Designing a minibinder against a hemerythrin-like protein

The target is a hemerythrin-like domain-containing protein from Acidobacteriota, and the sequence used may be one domain of it. Its site poses a problem of mixed chemistry: a largely helical surface carries a strip of nonpolar side chains bordered by polar and charged ones. A binder has to cover that strip closely while accommodating the groups at its edges. All structures and outcomes here are computed rather than measured, with the effect of each mutation inferred from how a structure predictor scores the interface.

Target sequence: MELTWNSRYNTGIQIIDEQHQELFATVDKLRGSVQAGGDRDAIEGLLATLVHHSERHFATEESFMARYGYPDLPQHMAEHASMLTSLHELLGKFRESHHALALMVPTFMEGWLKHHISDGDFGFVTFLKSRDLA

Starting binder, 74 residues: SEERKKRRIKYLQRLLAEVMKELRKFFKRAKSKEEKREIKEVAIEVLKEFIKLARNIDPNVNFKFFYSQTDVFD

Structure prediction before any mutation:
């Protein structure tokens, strides 16, 4: 079992970092279940958990960005909304008949999370640092 | 900005390639023709989703790279 998350993704905001670790842990569980040919109900549960944790996490990020007046919040919210739409569509298709769609989700979500944190969330961290220095 | 659009398109291209690489591993391991067909169908659905995401970023993007990602399942 290989951990997807590592400390280089820490933003320094404890609740955000905890939620990132929670998301990566869910992705790791999903990857293991998919690779083992896991039970359909177990995979559905992990997909639903991933959607739920993503919704909660994005709301938390948006709340922090709004509190501190982050200028790129609208663009960040648009990225969150687009991802949630994709996740809901994936879950819906999996529930209806496209069970093999789960094969792609761990790699898709891992790649998205790594990019989103490095490009998006660290932009917010940089903004906070520049404001503190002014 | 146009530079941000280009970066986001390049990111989607890299992510698509990573996802397709993983699907190709499952395809090679598949035990039956039916299983291989199901994985090809997933690859097509993934391609459609990434095209939608890329189109939302830049309606004028060239999709040649995107379509090329399913050639290896043939």
């Amino acid at each position: 079992m290989e951990l997807t998350w590592n400390s280089r993704y820490n933003t320094g905001i404890q609740i955000i970092d905890e939620q990132h670790q929670e998301l990566f842990a869910t992705v790791d569980k999903l990857r293991g279940s998919v690779q083992a040919g896991g039970d359909r109900d177990a995979i559905e549960g992990l997909l639903a958990t991933l959607v739920h944790h993503s919704e909660r996490h994005f709301a938390t990020e948006e709340s922090f960005m709004a509190r501190y007046g982050y200028p790129d919040l609208p663009q960040h919210m648009a990225e969150h909304a687009s991802m949630l739409t994709s996740l809901h569509e994936l879950l819906g298709k999996f529930r209806e008949s496209h069970h093999a769609l789960a094969l792609m989700v761990p790699t898709f979500m891992e790649g998205w999370l790594k990019h989103h944190i490095s490009d998006g969330d660290f932009g917010f961290v940089t903004f906070l640092k520049s404001r503190d220095l002014a | 900005s146009e530079e941000r659009k280009k970066r986001r398109i390049k990111y989607l291209q890299r992510l698509l390639a990573e996802v397709m690489k993983e699907l190709r591993k499952f395809f090679k391991r598949a035990k039956s023709k039916e299983e291989k067909r199901e994985i090809k169908e997933v690859a097509i659905e993934v391609l459609k989703e990434f095209i939608k995401l890329a189109r939302n970023i830049d309606p004028n993007v060239n999709f040649k790279f995107f379509y090329s990602q399913t050639d290896v399942f043939d």

The binder meets the target with two helices. Helix 1 presents Y11, L15, V19, E22, L23 and F26, and helix 2 presents I39, V42, E45, V46, E49 and F50. Each trial mutates the baseline, meaning the best design so far, and is compared with it.

Trial 1 makes V42N in helix 2, and predicted affinity falls sharply. The valine rests against the target's A100 and L101, whereas the asparagine variant cannot be placed reliably on the target. An amide is probably a poor fit here, since these nonpolar side chains offer no hydrogen bonds to replace those it makes with water.

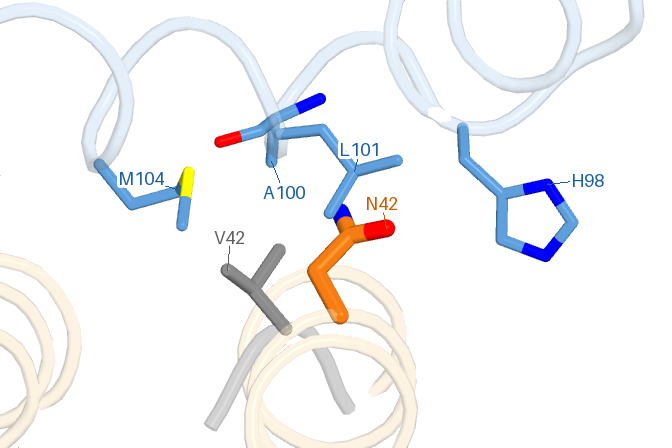
V42N near target H98, A100, L101 and M104, with the old side chain in gray, the new one in orange and target residues in blue. In every panel, a dashed line is a polar contact in that particular model; the text counts only contacts that most of the models share.

In trial 2, F50W in helix 2 is inferior by the score. Both phenylalanine and tryptophan lie against the target's F108, so the contacts alone do not explain the loss. The larger indole may fit the available space less well.

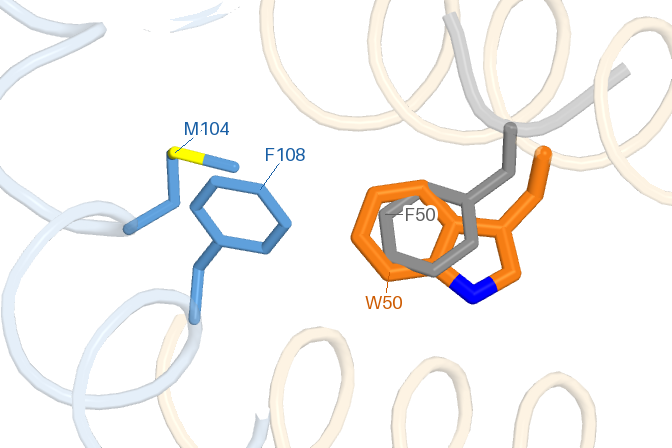
F50W beside target M104 and F108.

Trial 3 puts F50S at the same position and is predicted to destabilize the complex. Serine makes no consistent contact with the target, so the ring packing against F108 is gone, and binder L23 also loses target M104. With both a larger and a smaller residue faring worse, phenylalanine appears well sized for this spot.

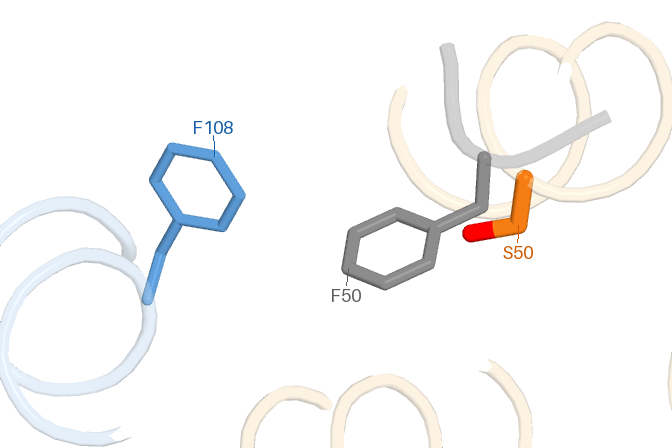
F50S with target F108.

With V19T in helix 1, trial 4, predicted affinity falls. Valine sits against the target's T107 and F108, and the threonine variant has no dependable binding arrangement. The two side chains are almost the same shape, which suggests that the cost comes from putting a hydroxyl where a methyl group was covered.

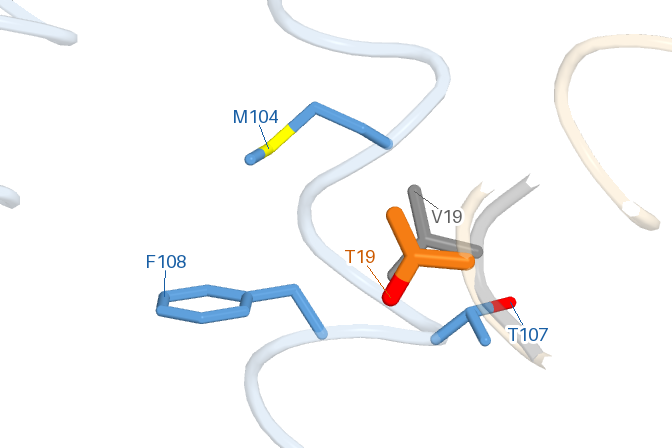
V19T among target M104, T107 and F108.

Trial 5, Y11T in helix 1, is far inferior by the score. The tyrosine ring lies against the target's H115, and with threonine the binder's position becomes uncertain. A short, branched side chain probably cannot supply the broad face that the histidine ring meets.

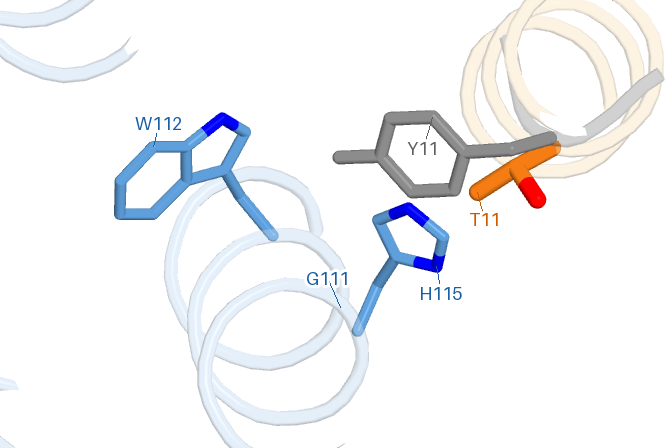
Y11T near target G111, W112 and H115.

Trial 6 makes I39V in helix 2, and predicted affinity drops. Isoleucine packs against the target's L103, while valine, one carbon smaller, only grazes it. The smaller nonpolar surface may be responsible.

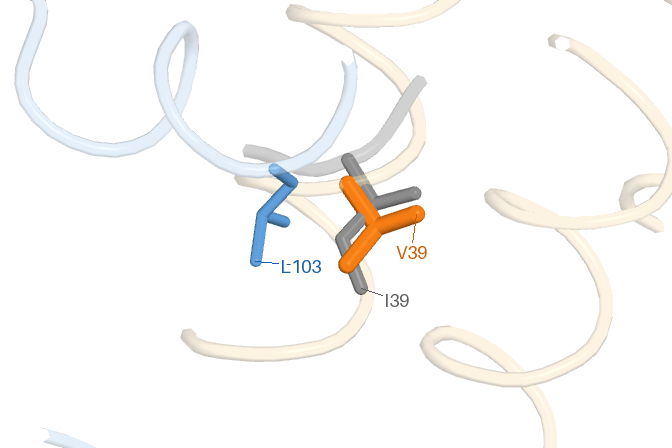
I39V next to target L103.

In trial 7, L15E in helix 1 is predicted to destabilize the complex severely. Leucine covers the target's F108 and G111, and the glutamate variant yields no trustworthy placement. A likely reason is the cost of stripping water from a carboxylate beside an aromatic ring and a glycine, neither of which can offset its charge.

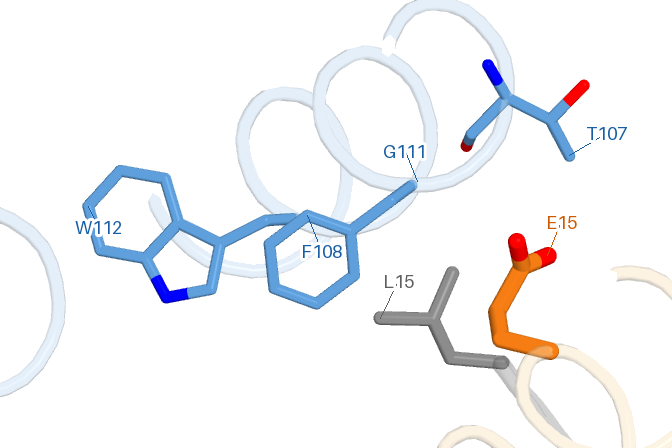
L15E facing target T107, F108, G111 and W112.

Trial 8, I39L, scores about level with the baseline and is not kept. Like valine, leucine only brushes the target's L103, so that weakened contact cannot by itself explain the valine result. Elsewhere, binder R4 gains a salt bridge to target D119. The bridge may compensate, or leucine may preserve bulk that valine lacks.

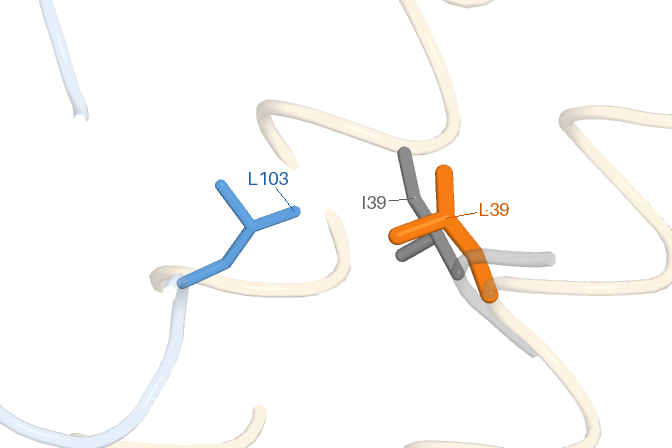
I39L next to target L103.

Trial 9 makes F26Y in helix 1, which is far superior by the score. Phenylalanine packs against the target's V34 and L103, and tyrosine keeps both while also reaching Q35. A hydroxyl-tipped ring plausibly suits this boundary, with the ring covering nonpolar side chains and the tip lying toward polar surroundings, although the new contact is packing rather than a hydrogen bond. F26Y is carried forward into the baseline.

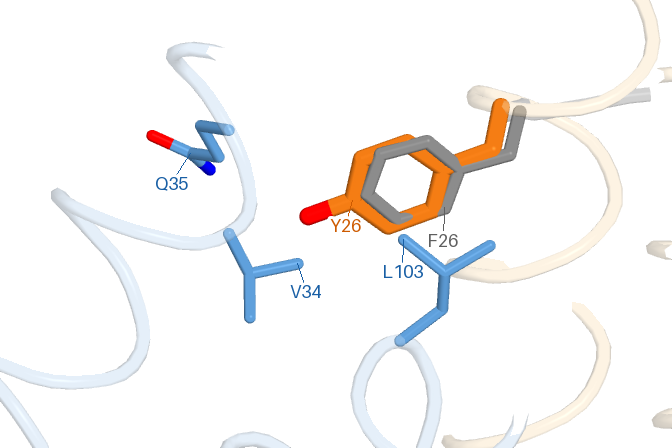
F26Y with target V34, Q35 and L103.

With Y11L in trial 10, predicted affinity falls steeply. Leucine still touches the target's H115. Binder R4 gains a salt bridge to target D72 and packing on Q75, and binder L15 reaches target W112, but binder L23 and V42 both lose target M104. An aliphatic group seems a poor substitute for the ring, and the gains at one end apparently fail to make up for looser packing farther along.

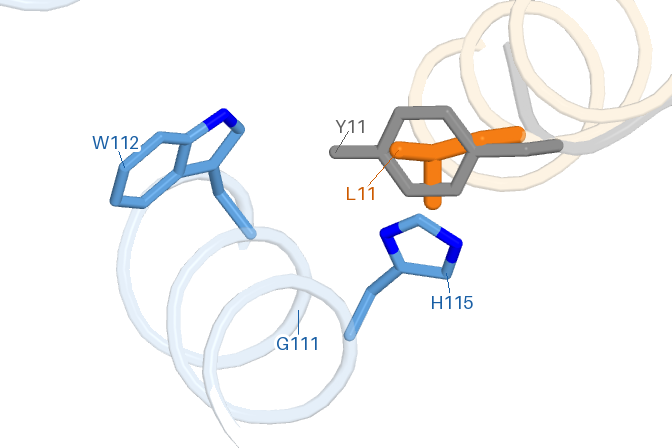
Y11L near target G111, W112 and H115.

Trial 11, L23F in helix 1, is predicted to destabilize the complex greatly. Leucine touches both L103 and M104 of the target, while phenylalanine keeps only M104. Binder V19 loses target T107 and binder V42 loses M104, although binder R4 forms a salt bridge with target E79. The bulkier ring may prop the surfaces apart and disturb its neighbors.

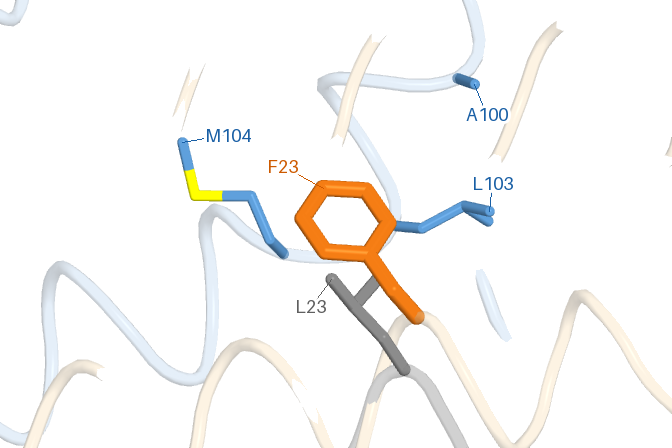
L23F among target A100, L103 and M104.

Trial 12 makes Y26L, and the result is far inferior by the score. Tyrosine spans the target's V34, Q35 and L103, but the leucine variant has no reliably predicted pose. Nonpolar character alone seems insufficient here, and the reach and flat face of an aromatic ring probably matter.

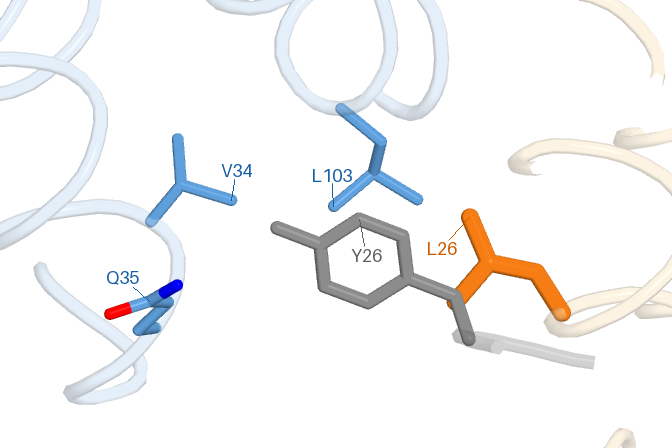
Y26L with target V34, Q35 and L103.

In trial 13, Y11W leaves predicted affinity essentially unchanged, so the baseline retains tyrosine. Tryptophan keeps the contact with the target's H115 and extends to W112, while binder E22 loses target T107. Set beside the threonine and leucine results, this suggests that position 11 needs an aromatic ring and tolerates a larger one.

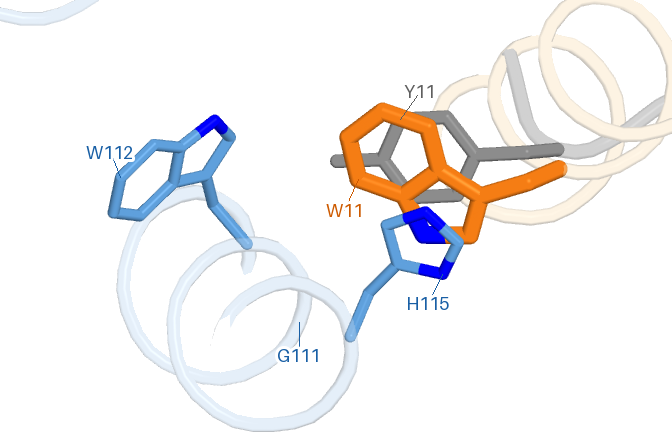
Y11W near target G111, W112 and H115.

Trial 14 makes L15M, and predicted affinity falls a long way. Methionine contacts the target's F108 and G111 just as leucine does, and binder R8 gains a salt bridge to target E79. However, binder E22, L23 and I39 lose their contacts with target T107, M104 and L103 respectively. The longer side chain may shift how the binder sits, loosening its packing along the strip.

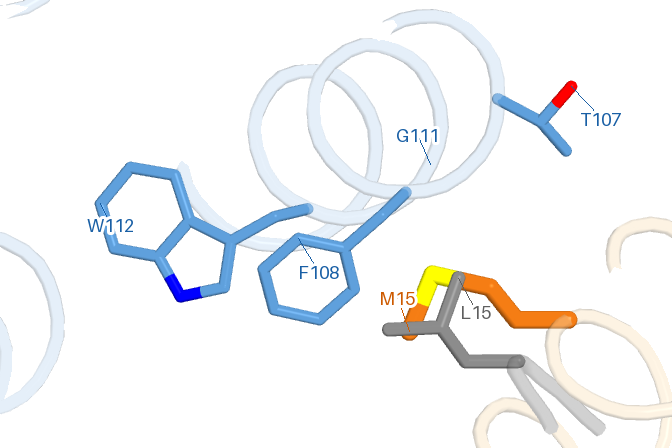
L15M facing target T107, F108, G111 and W112.

L15I, in trial 15, is also far inferior by the score. Isoleucine keeps the target's F108 and G111 and no other contact changes, so the contacts leave the result unexplained. Branching close to the backbone may be awkward where the binder's helix approaches a target glycine.

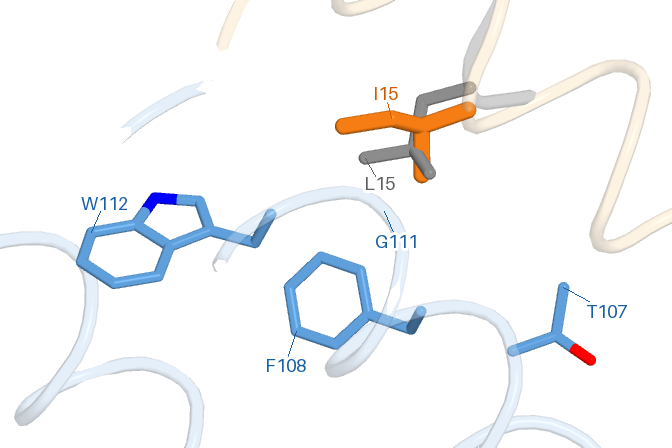
L15I facing target T107, F108, G111 and W112.

Trial 16, L15N, is predicted to stabilize the complex. In place of leucine's packing on the target's F108 and G111, asparagine forms a hydrogen bond to the backbone of F108. Binder R4 and R8 both gain salt bridges to target E79, R8 also packs against it, and binder E22 loses target T107. A compact, neutral amide can apparently use the target's backbone without glutamate's charge or the awkward shapes of methionine and isoleucine. The new bridges may contribute, though bridges to E79 did not rescue L23F or L15M. L15N joins F26Y in the baseline.

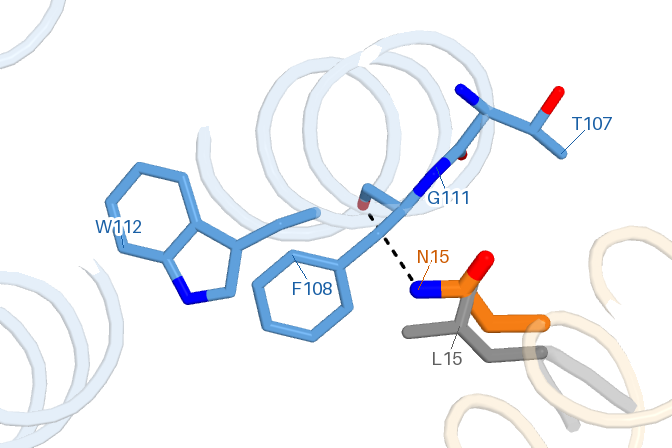
L15N facing target T107, F108, G111 and W112.

In trial 17, N56V in helix 2 lowers predicted affinity. Neither asparagine nor valine makes lasting contact with the target, yet binder Y26 loses its packing on target Q35. The effect is presumably indirect, perhaps because valine is poorly suited to this part of the helix, and the contacts do not establish a cause.

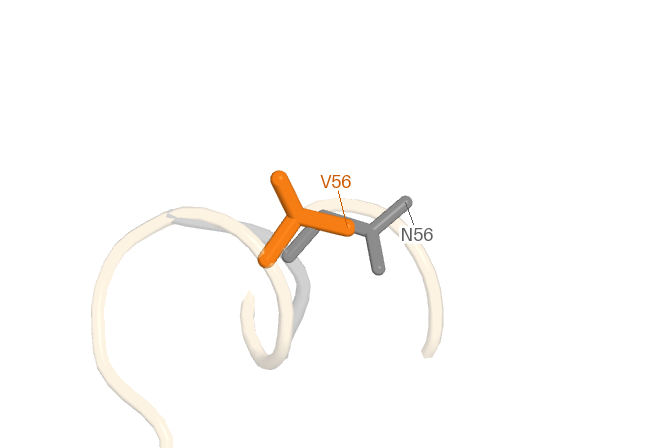
N56V, with no target residue close enough to be drawn.

Trial 18 makes E45I in helix 2, which is predicted to destabilize the complex strongly. Glutamate forms a salt bridge with the target's K93 and packs against L101. With isoleucine the binder adopts a different pose, in which residue 45 lies against target E89, L90 and F108. The charge pair probably helps hold helix 2 in register, and the new packing does not appear to replace it.

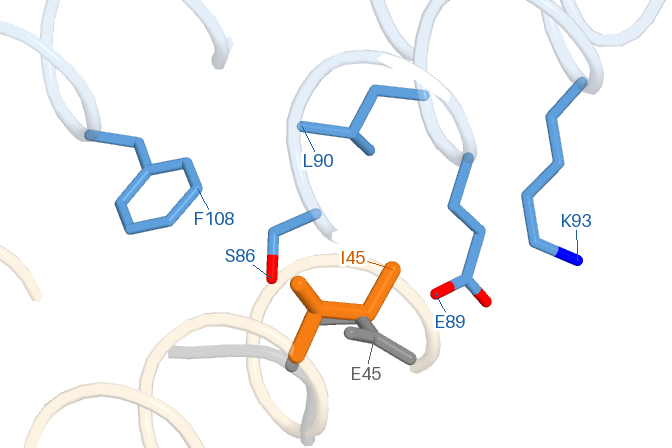
E45I with target S86, E89, L90, K93 and F108, with the old binder laid onto the new pose.

The best design overall is L15N/F26Y. It is far superior to the start by the score, and its interface is predicted with confidence.

Final binder: SEERKKRRIKYLQRNLAEVMKELRKYFKRAKSKEEKREIKEVAIEVLKEFIKLARNIDPNVNFKFFYSQTDVFD

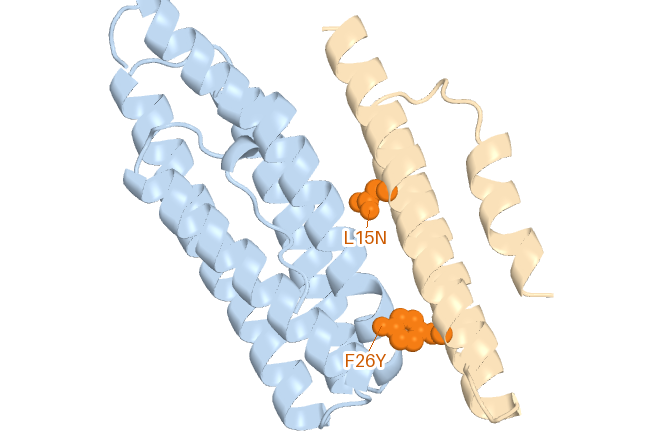
The whole final complex, with the target in pale blue, the binder in pale orange and the side chains that differ from the start as orange spheres.

The predictions favor a binder that covers the target's nonpolar strip with closely sized side chains. In the final model, binder V19 meets target M104, T107 and F108, L23 meets L103, V42 meets A100, L101 and M104, V46 meets M104, and F50 meets F108. Position 39 does about equally well with isoleucine or leucine. Aromatic residues are favored toward both ends of helix 1: tyrosine or tryptophan at 11 against target W112 and H115, and tyrosine at 26 against target Q35 and L103. At position 15, the best residue tried is asparagine, hydrogen bonded to the backbone of target F108.

Around this core, the predictions favor complementary charge, most clearly binder E45 paired with target K93. The final model also pairs binder R4 with target D72, E79 and D119, R7 with D119, R8 with E79, and K52 with E89. Binder E49 hydrogen bonds to target S86 but sits close to the like charge of E89. Of these charged positions, only 45 was tested by mutation.

The changes to avoid, on these predictions, are polar replacements for V19 or V42, nonaromatic residues at 11 or 26, extra bulk at 23 or 50, and shrinking 39 or 50. Glutamate, methionine and isoleucine at 15 are also disfavored, as are isoleucine at 45 and valine at 56.